Q: What is the target, and where does the binder sit on it?

The target sequence is: MLTRETVIGDIATALDQSPESISDELNLLDEGLDSIRIMGLVERWRSAGAPDVDFPTLAADPTVSHWVAVALGEY

The starting nanobody (VHH) is: EVQLVESGGGLVQPGRSLTLSCAASGFTSGIYPSGWYRQAPGKQRELVAAIKGGITFYADSVKGRFTISRDNAKNSIYLQMNSLRPEDTALYYCAATGPDDPLYLYWGQGTQVTVSS

Backbone model:
């Protein structure tokens, strides 16, 4: 069961940054998040009960607000 | 213990081809995200190509020239590099996630590719 805090924490871990640096408008590709790490996040979030998360969906709009919405099922 | 060992680097002329190989041990690489990074002198390490199952990714700079593939029987990942250019010169690293933490990357030692006349 994913929460916003968990999703933000996972993004921060994948970027090797603090959760405080992760704002909703941040573009994750501009921050250096690459496709292997995106694939890792997909794996983690699907295992945590977010079956709608997949690589094409996340790659199409690489902003924090959109990834949180997809992971929480709130699009 | 997870290990990734690259091979296949070398010096080649522009327009030629090389195949990089990455032998994985300590896990079954076919079910985890894996790929190839490169780092040119003075530049940041960048992802070149990635694969998980049937999904692949390529950097824009290599699309149409490079192909990533996997041989599950050999537990190996390959990068076919065609139409090589001087800007492809870099140290190429194999990387993969493993079974314990999908956000942790295991790295190989790197194999040098030099494209020069």
């Amino acid at each position: 069961m994913l929460t916003r805090e968990t999703v933000i924490g996972d993004i921060a871990t994948a970027l090797d940054q603090s959760p405080e640096s992760i704002s909703d408008e941040l573009n994750l590709l501009d921050e250096g998040l690459d496709s292997i790490r995106i694939m890792g996040l997909v794996e983690r979030w699907r295992s945590a009960g977010a079956p709608d998360v997949d690589f094409p969906t996340l790659a199409a709009d690489p902003t924090v607000s959109h990834w949180v919405a997809v992971a929480l099922g709130e699009y | 213990e997870v290990q990734l060992v690259e091979s296949g680097g070398g010096l080649v002329q522009p327009g030629r081809s090389l195949t990089l190989s990455c032998a994985a041990s300590g896990f079954t690489s076919g079910i985890y995200p894996s790929g190839w990074y490169r780092q040119a002198p003075g530049k940041q390490r960048e992802l070149v190509a990635a694969i998980k199952g049937g999904i692949t990714f390529y950097a824009d700079s290599v699309k149409g020239r490079f192909t990533i593939s996997r041989d599950n029987a050999k537990n190996s990942i390959y990068l076919q590099m065609n139409s090589l250019r001087p800007e492809d010169t870099a140290l190429y690293y194999c990387a993969a996630t493993g079974p314990d933490d999908p956000l942790y990357l295991y790295w190989g030692q790197g194999t040098q590719v030099t494209v020069s006349s």

A: The target is an aryl carrier domain-containing protein from Nocardiaceae, or possibly one domain of it. The site is mostly helical and centres on target D34 to R44, where hydrophobic I36 and M39 lie among polar and charged residues. Structures and changes in binding are all computed, with nothing measured. Numbering runs sequentially along each chain and follows no antibody scheme.

Q: What does D101N+L105T do to the starting design?

A: In binder CDR3, D101 forms a salt bridge with target R44, and L105 rests against target I36 and R37. The mutant is predicted to bind worse and is dropped. It has no reliable placement on the target. Losing the charge or the hydrophobic bulk could each be responsible.

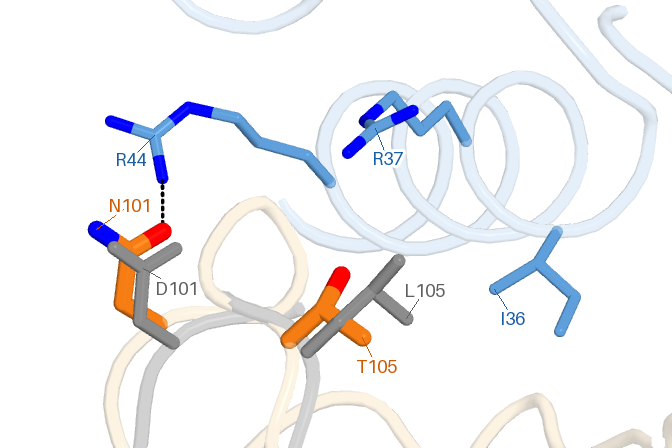
D101N+L105T beside target I36, R37 and R44, with old side chains gray, new ones orange and target residues blue. Throughout, dashed lines are the polar contacts of just the one model drawn; only those that persist from model to model count as bonds in the text.

Q: What about S34Y+G35V+F57D?

A: Binder S34 and G35 in CDR1 graze target I36, while F57 in CDR2 lies against target S35. Predicted affinity is lower, so the starting design remains the current lead. The new contacts are uncertain, though added bulk near I36 may crowd the interface.

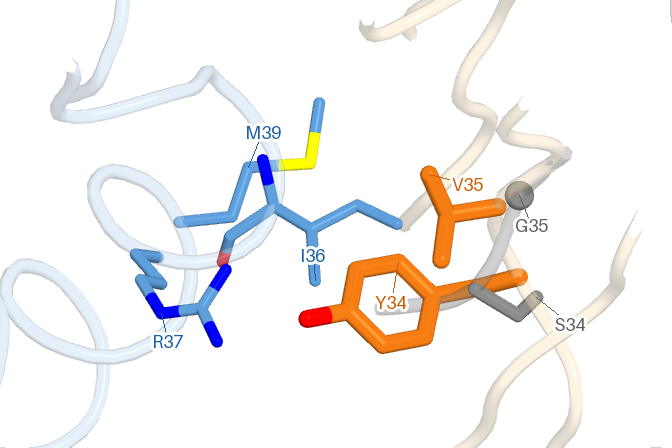
S34Y+G35V laid onto the earlier pose, with target I36, R37 and M39.

Q: And S34Y+F57L?

A: Again binder S34 grazes target I36 and F57 meets target S35. This pair is predicted to bind worse and is set aside. No dependable complex emerges. Tyrosine at 34 is a suspect, being shared with the previous mutant, but neither isolates it.

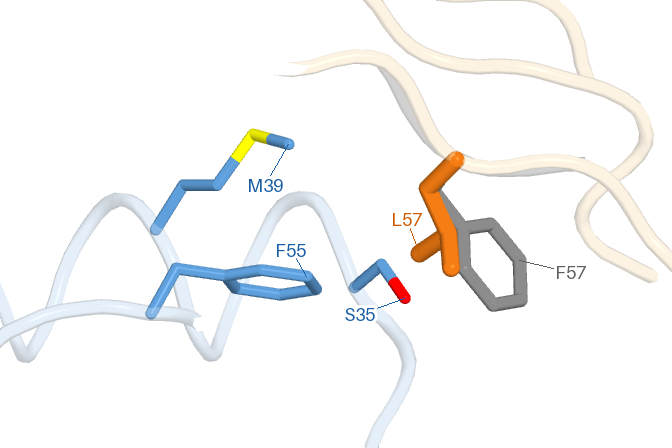
F57L laid onto the earlier pose, with target S35, M39 and F55.

Q: What happens with K52Y?

A: Binder K52 in CDR2 makes a salt bridge with target E43. The mutant is predicted to bind better and becomes the current lead. Y52 hydrogen-bonds to E43 and lies against target M39, V42 and E43. The ring probably covers nonpolar surface that lysine leaves exposed, while the hydroxyl still offers E43 a polar partner.

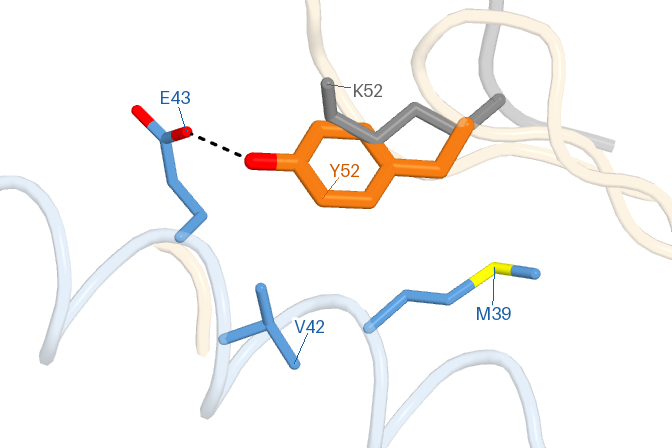
K52Y with target M39, V42 and E43.

Q: How does S34G+F57D+G98S fare?

A: Binder S34 brushes target I36, F57 leans on target S35, and G98 in CDR3 has no consistent target contact. Predicted affinity is higher, and all three replacements join the current lead. D57 hydrogen-bonds to S35 and also contacts target F55, while G34 still only brushes I36 and S98 finds no steady partner. A carboxylate suits a serine hydroxyl, but the credit cannot be divided. Since F57D also appears in an earlier losing mutant, its companions seem to matter.

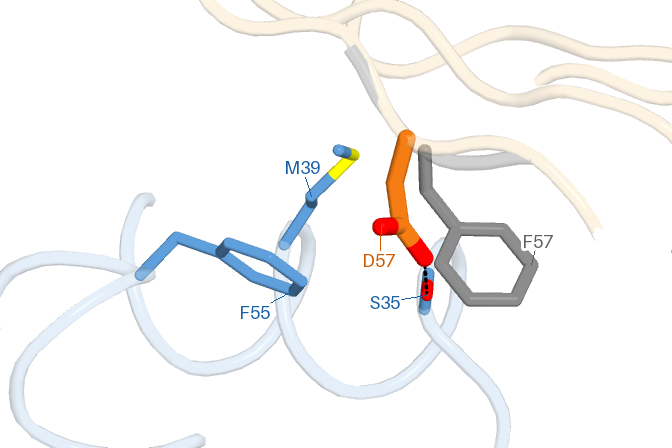
F57D with target S35, M39 and F55.

Q: What comes of P33W+Y52A+D57W?

A: Binder P33 in CDR1 touches target M39, Y52 covers target M39, V42 and E43, and D57 hydrogen-bonds to target S35. Predicted affinity is far lower, so the current lead stands. The mutant cannot be placed reliably. It removes two hydrogen-bonding groups and inserts two large rings, any of which might hurt.

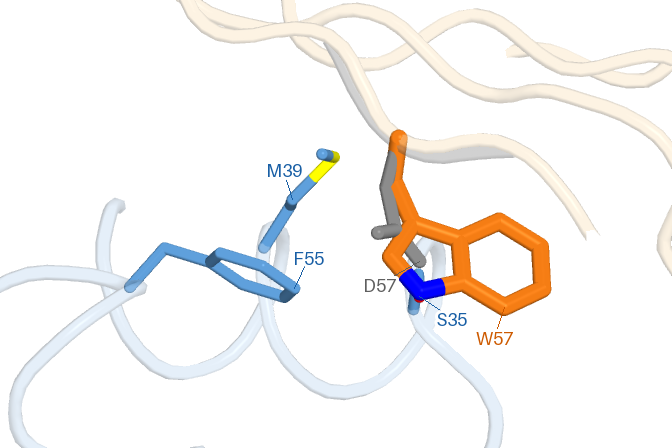
D57W laid onto the earlier pose, with target S35, M39 and F55.

Q: And G34V alone?

A: Binder G34 has only a glancing contact with target I36. Predicted affinity is about the same, and the current lead keeps glycine. V34 is just as peripheral, and binder framework residue L47 loses its contact with I36. The added carbons apparently find little useful surface.

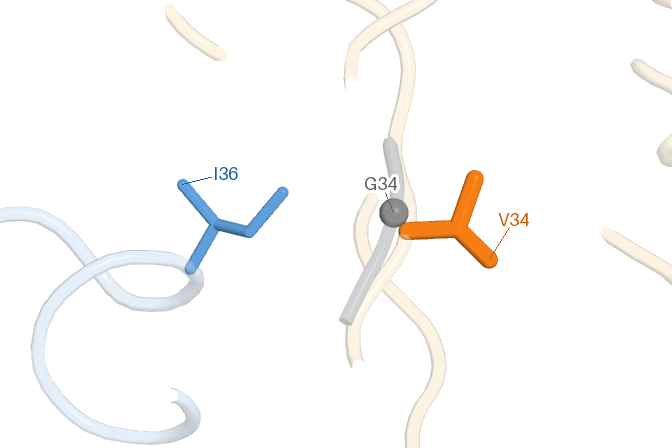
G34V with target I36.

Q: What does P33L+G35W+P102L do?

A: Binder P33 meets target M39, G35 skims target I36, and P102 in CDR3 sits against target G40, E43 and R44. This mutant is predicted to bind much worse and is discarded. Its arrangement is unresolved. All three side chains grow, so crowding against the helix is plausible.

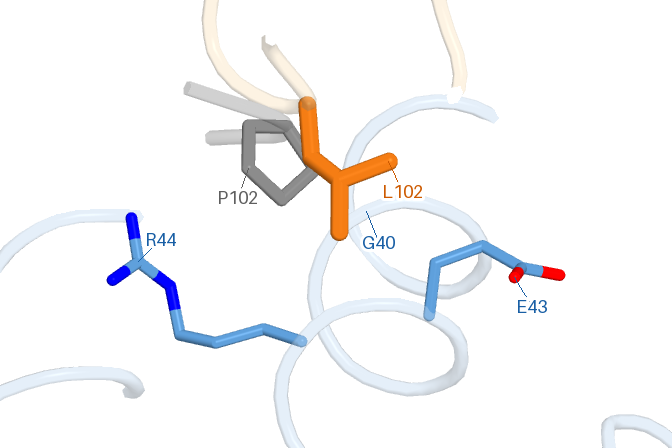
P102L with target G40, E43 and R44.

Q: What about A50E?

A: Binder A50 in CDR2 nestles against target I36 and M39. Predicted affinity is far lower, and alanine stays. There is no trustworthy complex to inspect, but a longer, charged side chain probably fits poorly against two hydrophobic residues, where it would shed water without gaining a partner.

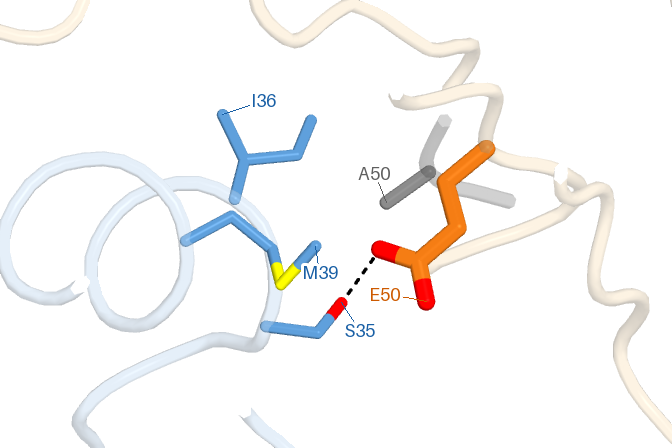
A50E with target S35, I36 and M39.

Q: How does P33F compare with the current lead?

A: Binder P33 rests on target M39. With phenylalanine there, the design is predicted to bind far worse, so the replacement is dropped. No clear binding geometry emerges. This single change suggests that 33 has little room, consistent with the mutants carrying tryptophan or leucine there.

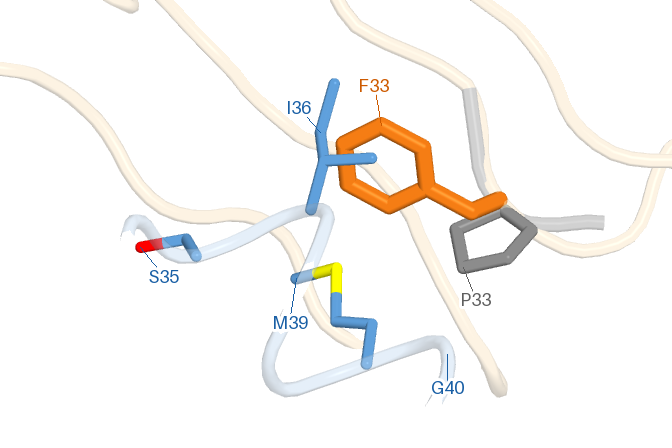
P33F laid onto the earlier pose, with target S35, I36, M39 and G40.

Q: And P33S+G34S?

A: Binder P33 contacts target M39, and G34 grazes target I36. The pair is predicted to bind better and gives the new current lead. Both serines only brush I36, but binder Y32 now hydrogen-bonds to the backbone of target M39 and lies against M39 and E43. Binder L47, A50 and I55 lose their contacts with target S35, M39 and F55, respectively. The loop may settle differently without the rigid proline, although neither replacement is isolated.

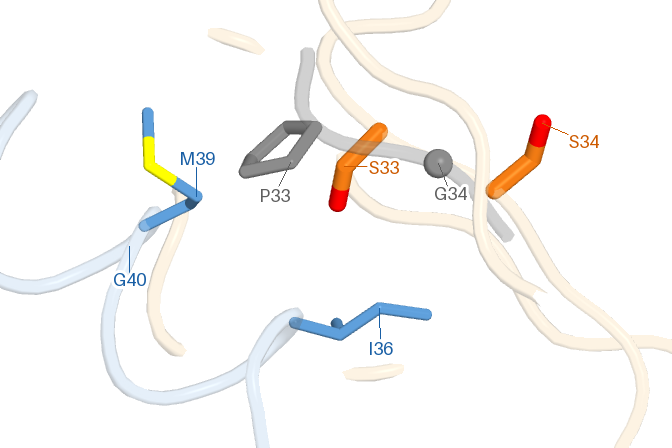
P33S+G34S with target I36, M39 and G40.

Q: What happens with S33P+Y52K+D57L?

A: In the current lead, binder S33 brushes target I36, Y52 now lies against target S35 and M39, and D57 hydrogen-bonds to S35. Predicted affinity is much lower, and nothing is carried forward. The new contacts cannot be read with confidence. The mutant undoes replacements from each earlier gain, so several losses may add up.

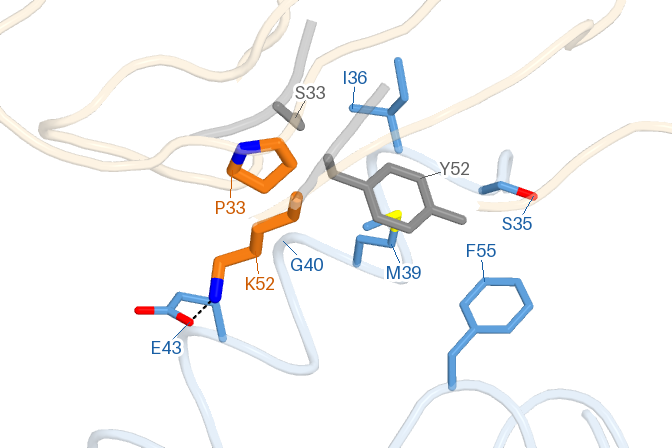
S33P+Y52K with target S35, I36, M39, G40, E43 and F55.

Q: What about S33T+Y52N?

A: Binder S33 is at the edge of target I36, and Y52 covers target S35 and M39. The mutant is predicted to bind far worse, leaving the current lead in place. T33 contacts I36 and M39, but N52 hardly reaches M39. Binder Y32 stops packing against M39 and gains a hydrogen bond to target E43, while binder L47 and I55 pick up S35 and M39, respectively. Losing aromatic cover over the methionine may outweigh those gains, though the extra bulk at 33 could also contribute.

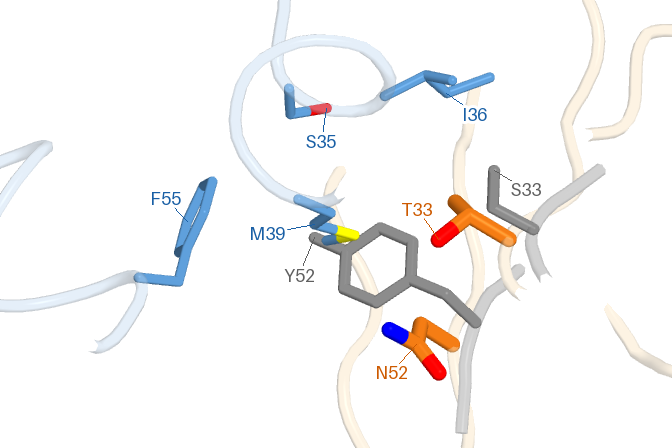
S33T+Y52N with target S35, I36, M39 and F55.

Q: How does Y32R+P102T+L103F fare?

A: Binder Y32 engages target M39 and E43, P102 meets target G40, E43 and R44, and L103 reaches target D10, T13, G40, L41 and R44. Predicted affinity is far lower, so all three residues stay. The mutant has no convincing placement. Proline and leucine may fit closely over G40, which has no side chain, in a way their replacements cannot, but Y32R could matter too.

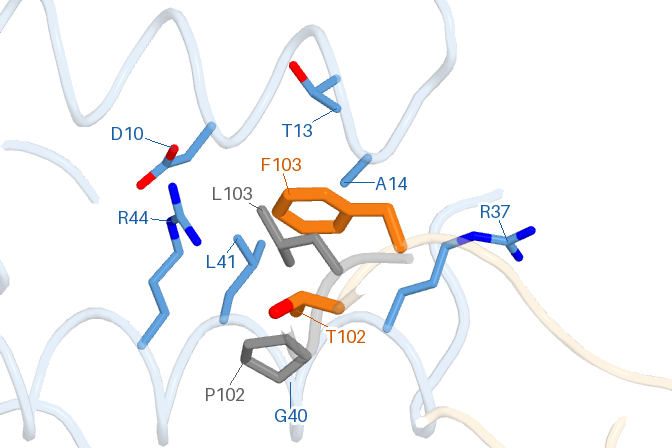
P102T+L103F with target D10, T13, A14, R37, G40, L41 and R44.

Q: And A50S+D57S?

A: Binder A50 touches target I36, and D57 hydrogen-bonds to target S35. This pair is predicted to bind worse and is not kept. S50 retains I36 and makes its own hydrogen bond to S35, but S57 scarcely reaches S35 and binder Y52 loses contact with it. The new bond seems an incomplete substitute for the aspartate's, or a hydroxyl may be unwelcome beside I36.

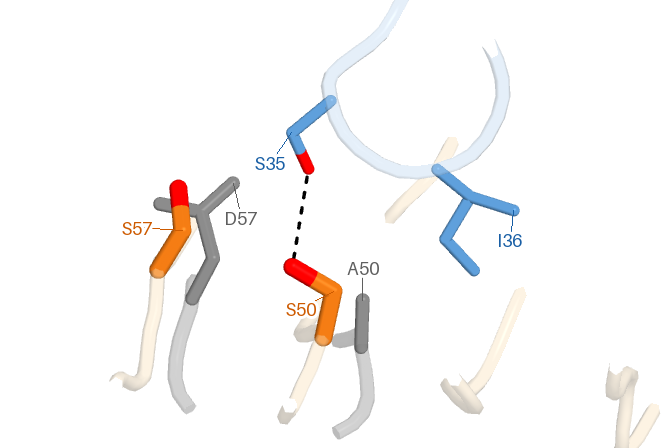
A50S+D57S with target S35 and I36.

Q: What does G35V+Y52G+T97Y do?

A: Binder G35 and CDR3 residue T97 skim target I36, while Y52 rests on target S35 and M39. Predicted affinity is much lower, and the current lead is unchanged. With the geometry uncertain, crowding near I36 and removal of the ring at 52 are both plausible causes.

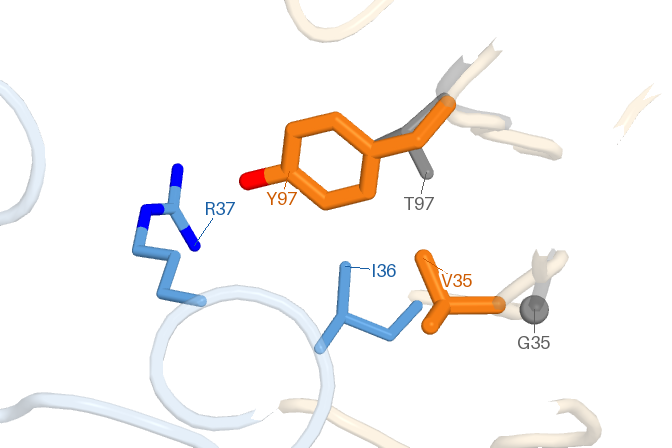
G35V+T97Y laid onto the earlier pose, with target I36 and R37.

Q: What about Y32N?

A: Binder Y32 hydrogen-bonds to the backbone of target M39 and contacts M39 and E43. Predicted affinity is essentially unchanged, and tyrosine stays. N32 touches only E43. Binder S33 and A50 gain M39 and L47 gains target S35, while Y52 loses S35 and L103 loses target D10. Neighbours seem to compensate, so Y32 looks less essential than its contacts suggest.

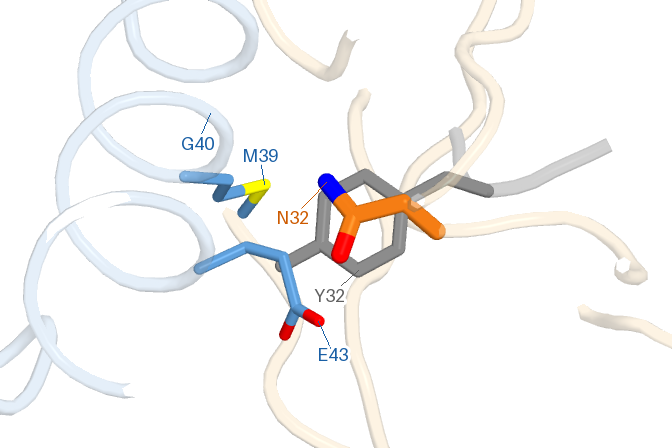
Y32N with target M39, G40 and E43.

Q: What comes of S34I+L103T+L105G?

A: Binder S34 grazes target I36, L103 sits among target D10, T13, G40, L41 and R44, and L105 leans on target I36 and R37. Predicted affinity is far lower, so the current lead takes none of these replacements. Where the mutant sits on the target is unclear. Trading both leucines for smaller residues probably strips CDR3 of much of its nonpolar contact, though the bulkier isoleucine at 34 may play a part.

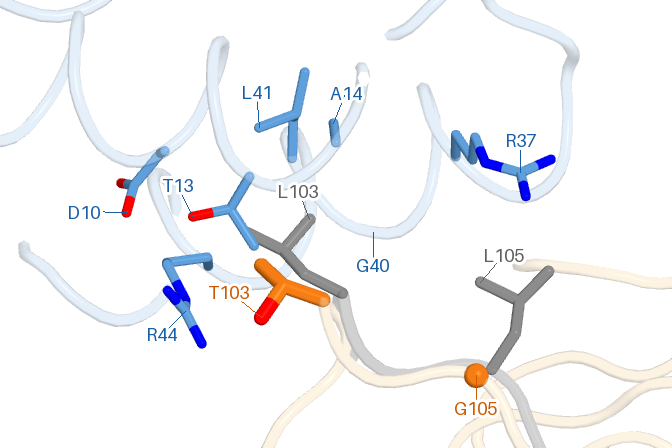
L103T+L105G laid onto the earlier pose, with target D10, T13, A14, R37, G40, L41 and R44.

Q: And Y32T+D101Q?

A: Binder Y32 engages target M39 and E43, and D101 pairs with target R44. The mutant is predicted to bind worse and is dropped. T32 touches only E43, and Q101 has no stable partner. As with Y32N, binder S33 and A50 gain M39, and L47 replaces Y52 against target S35. Given that resemblance, the lost salt bridge is the likelier cause, though D101Q is not isolated.

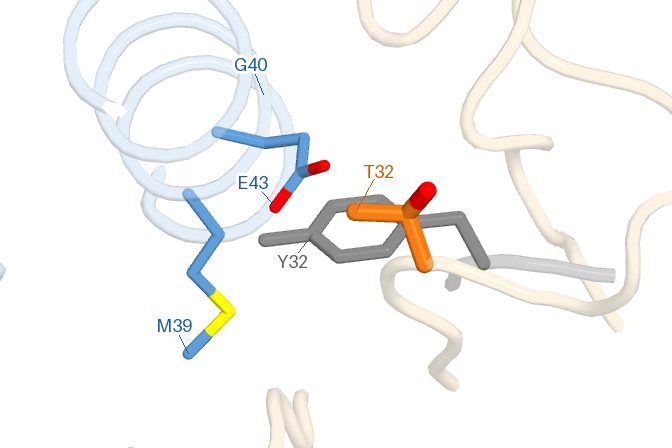
Y32T with target M39, G40 and E43.

Q: Which design is best overall?

A: It is the current lead, which differs from the start by P33S+K52Y+F57D+G98S, with position 34 back at serine. It is predicted to bind far better than the start, and its modelled interface is moderately confident.

Its sequence is: EVQLVESGGGLVQPGRSLTLSCAASGFTSGIYSSGWYRQAPGKQRELVAAIYGGITDYADSVKGRFTISRDNAKNSIYLQMNSLRPEDTALYYCAATSPDDPLYLYWGQGTQVTVSS

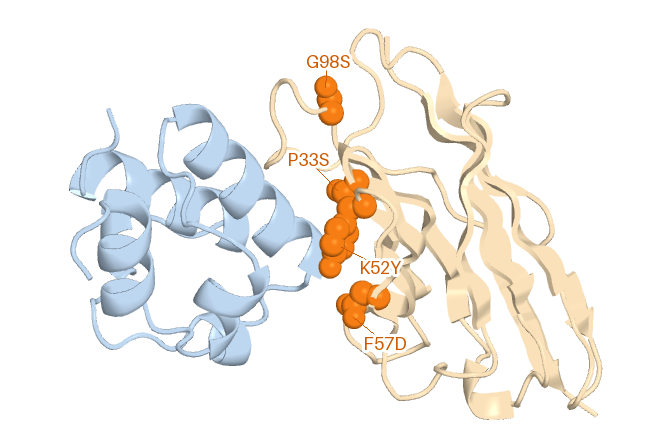
The whole final complex, with the target pale blue, the binder pale orange and side chains that differ from the start as orange spheres.

Q: What does this target want from a binder?

A: The predictions favor tyrosine at binder 52 over target M39, and a small, uncharged residue at 50 against target I36. Single replacements support both. From combined replacements, they also favor serine at 33 and aspartate at 57, which hydrogen-bonds to target S35.

In CDR3, they favor keeping acidic D101 opposite target R44, nonpolar P102 and L103 around target G40, and L105 against target I36 and R37, although none is changed alone. Binder framework residues Y37 and L47 contact target D34 and I36, with Y37 hydrogen-bonding to D34 and R37, but neither is varied.

Binder position 32 tolerates asparagine, and 34 accepts glycine, serine or valine. The predictions argue against a large ring at 33 or glutamate at 50 and, less directly, against tyrosine at 34, added bulk at 35, a small residue at 52 and loss of the charge at 101.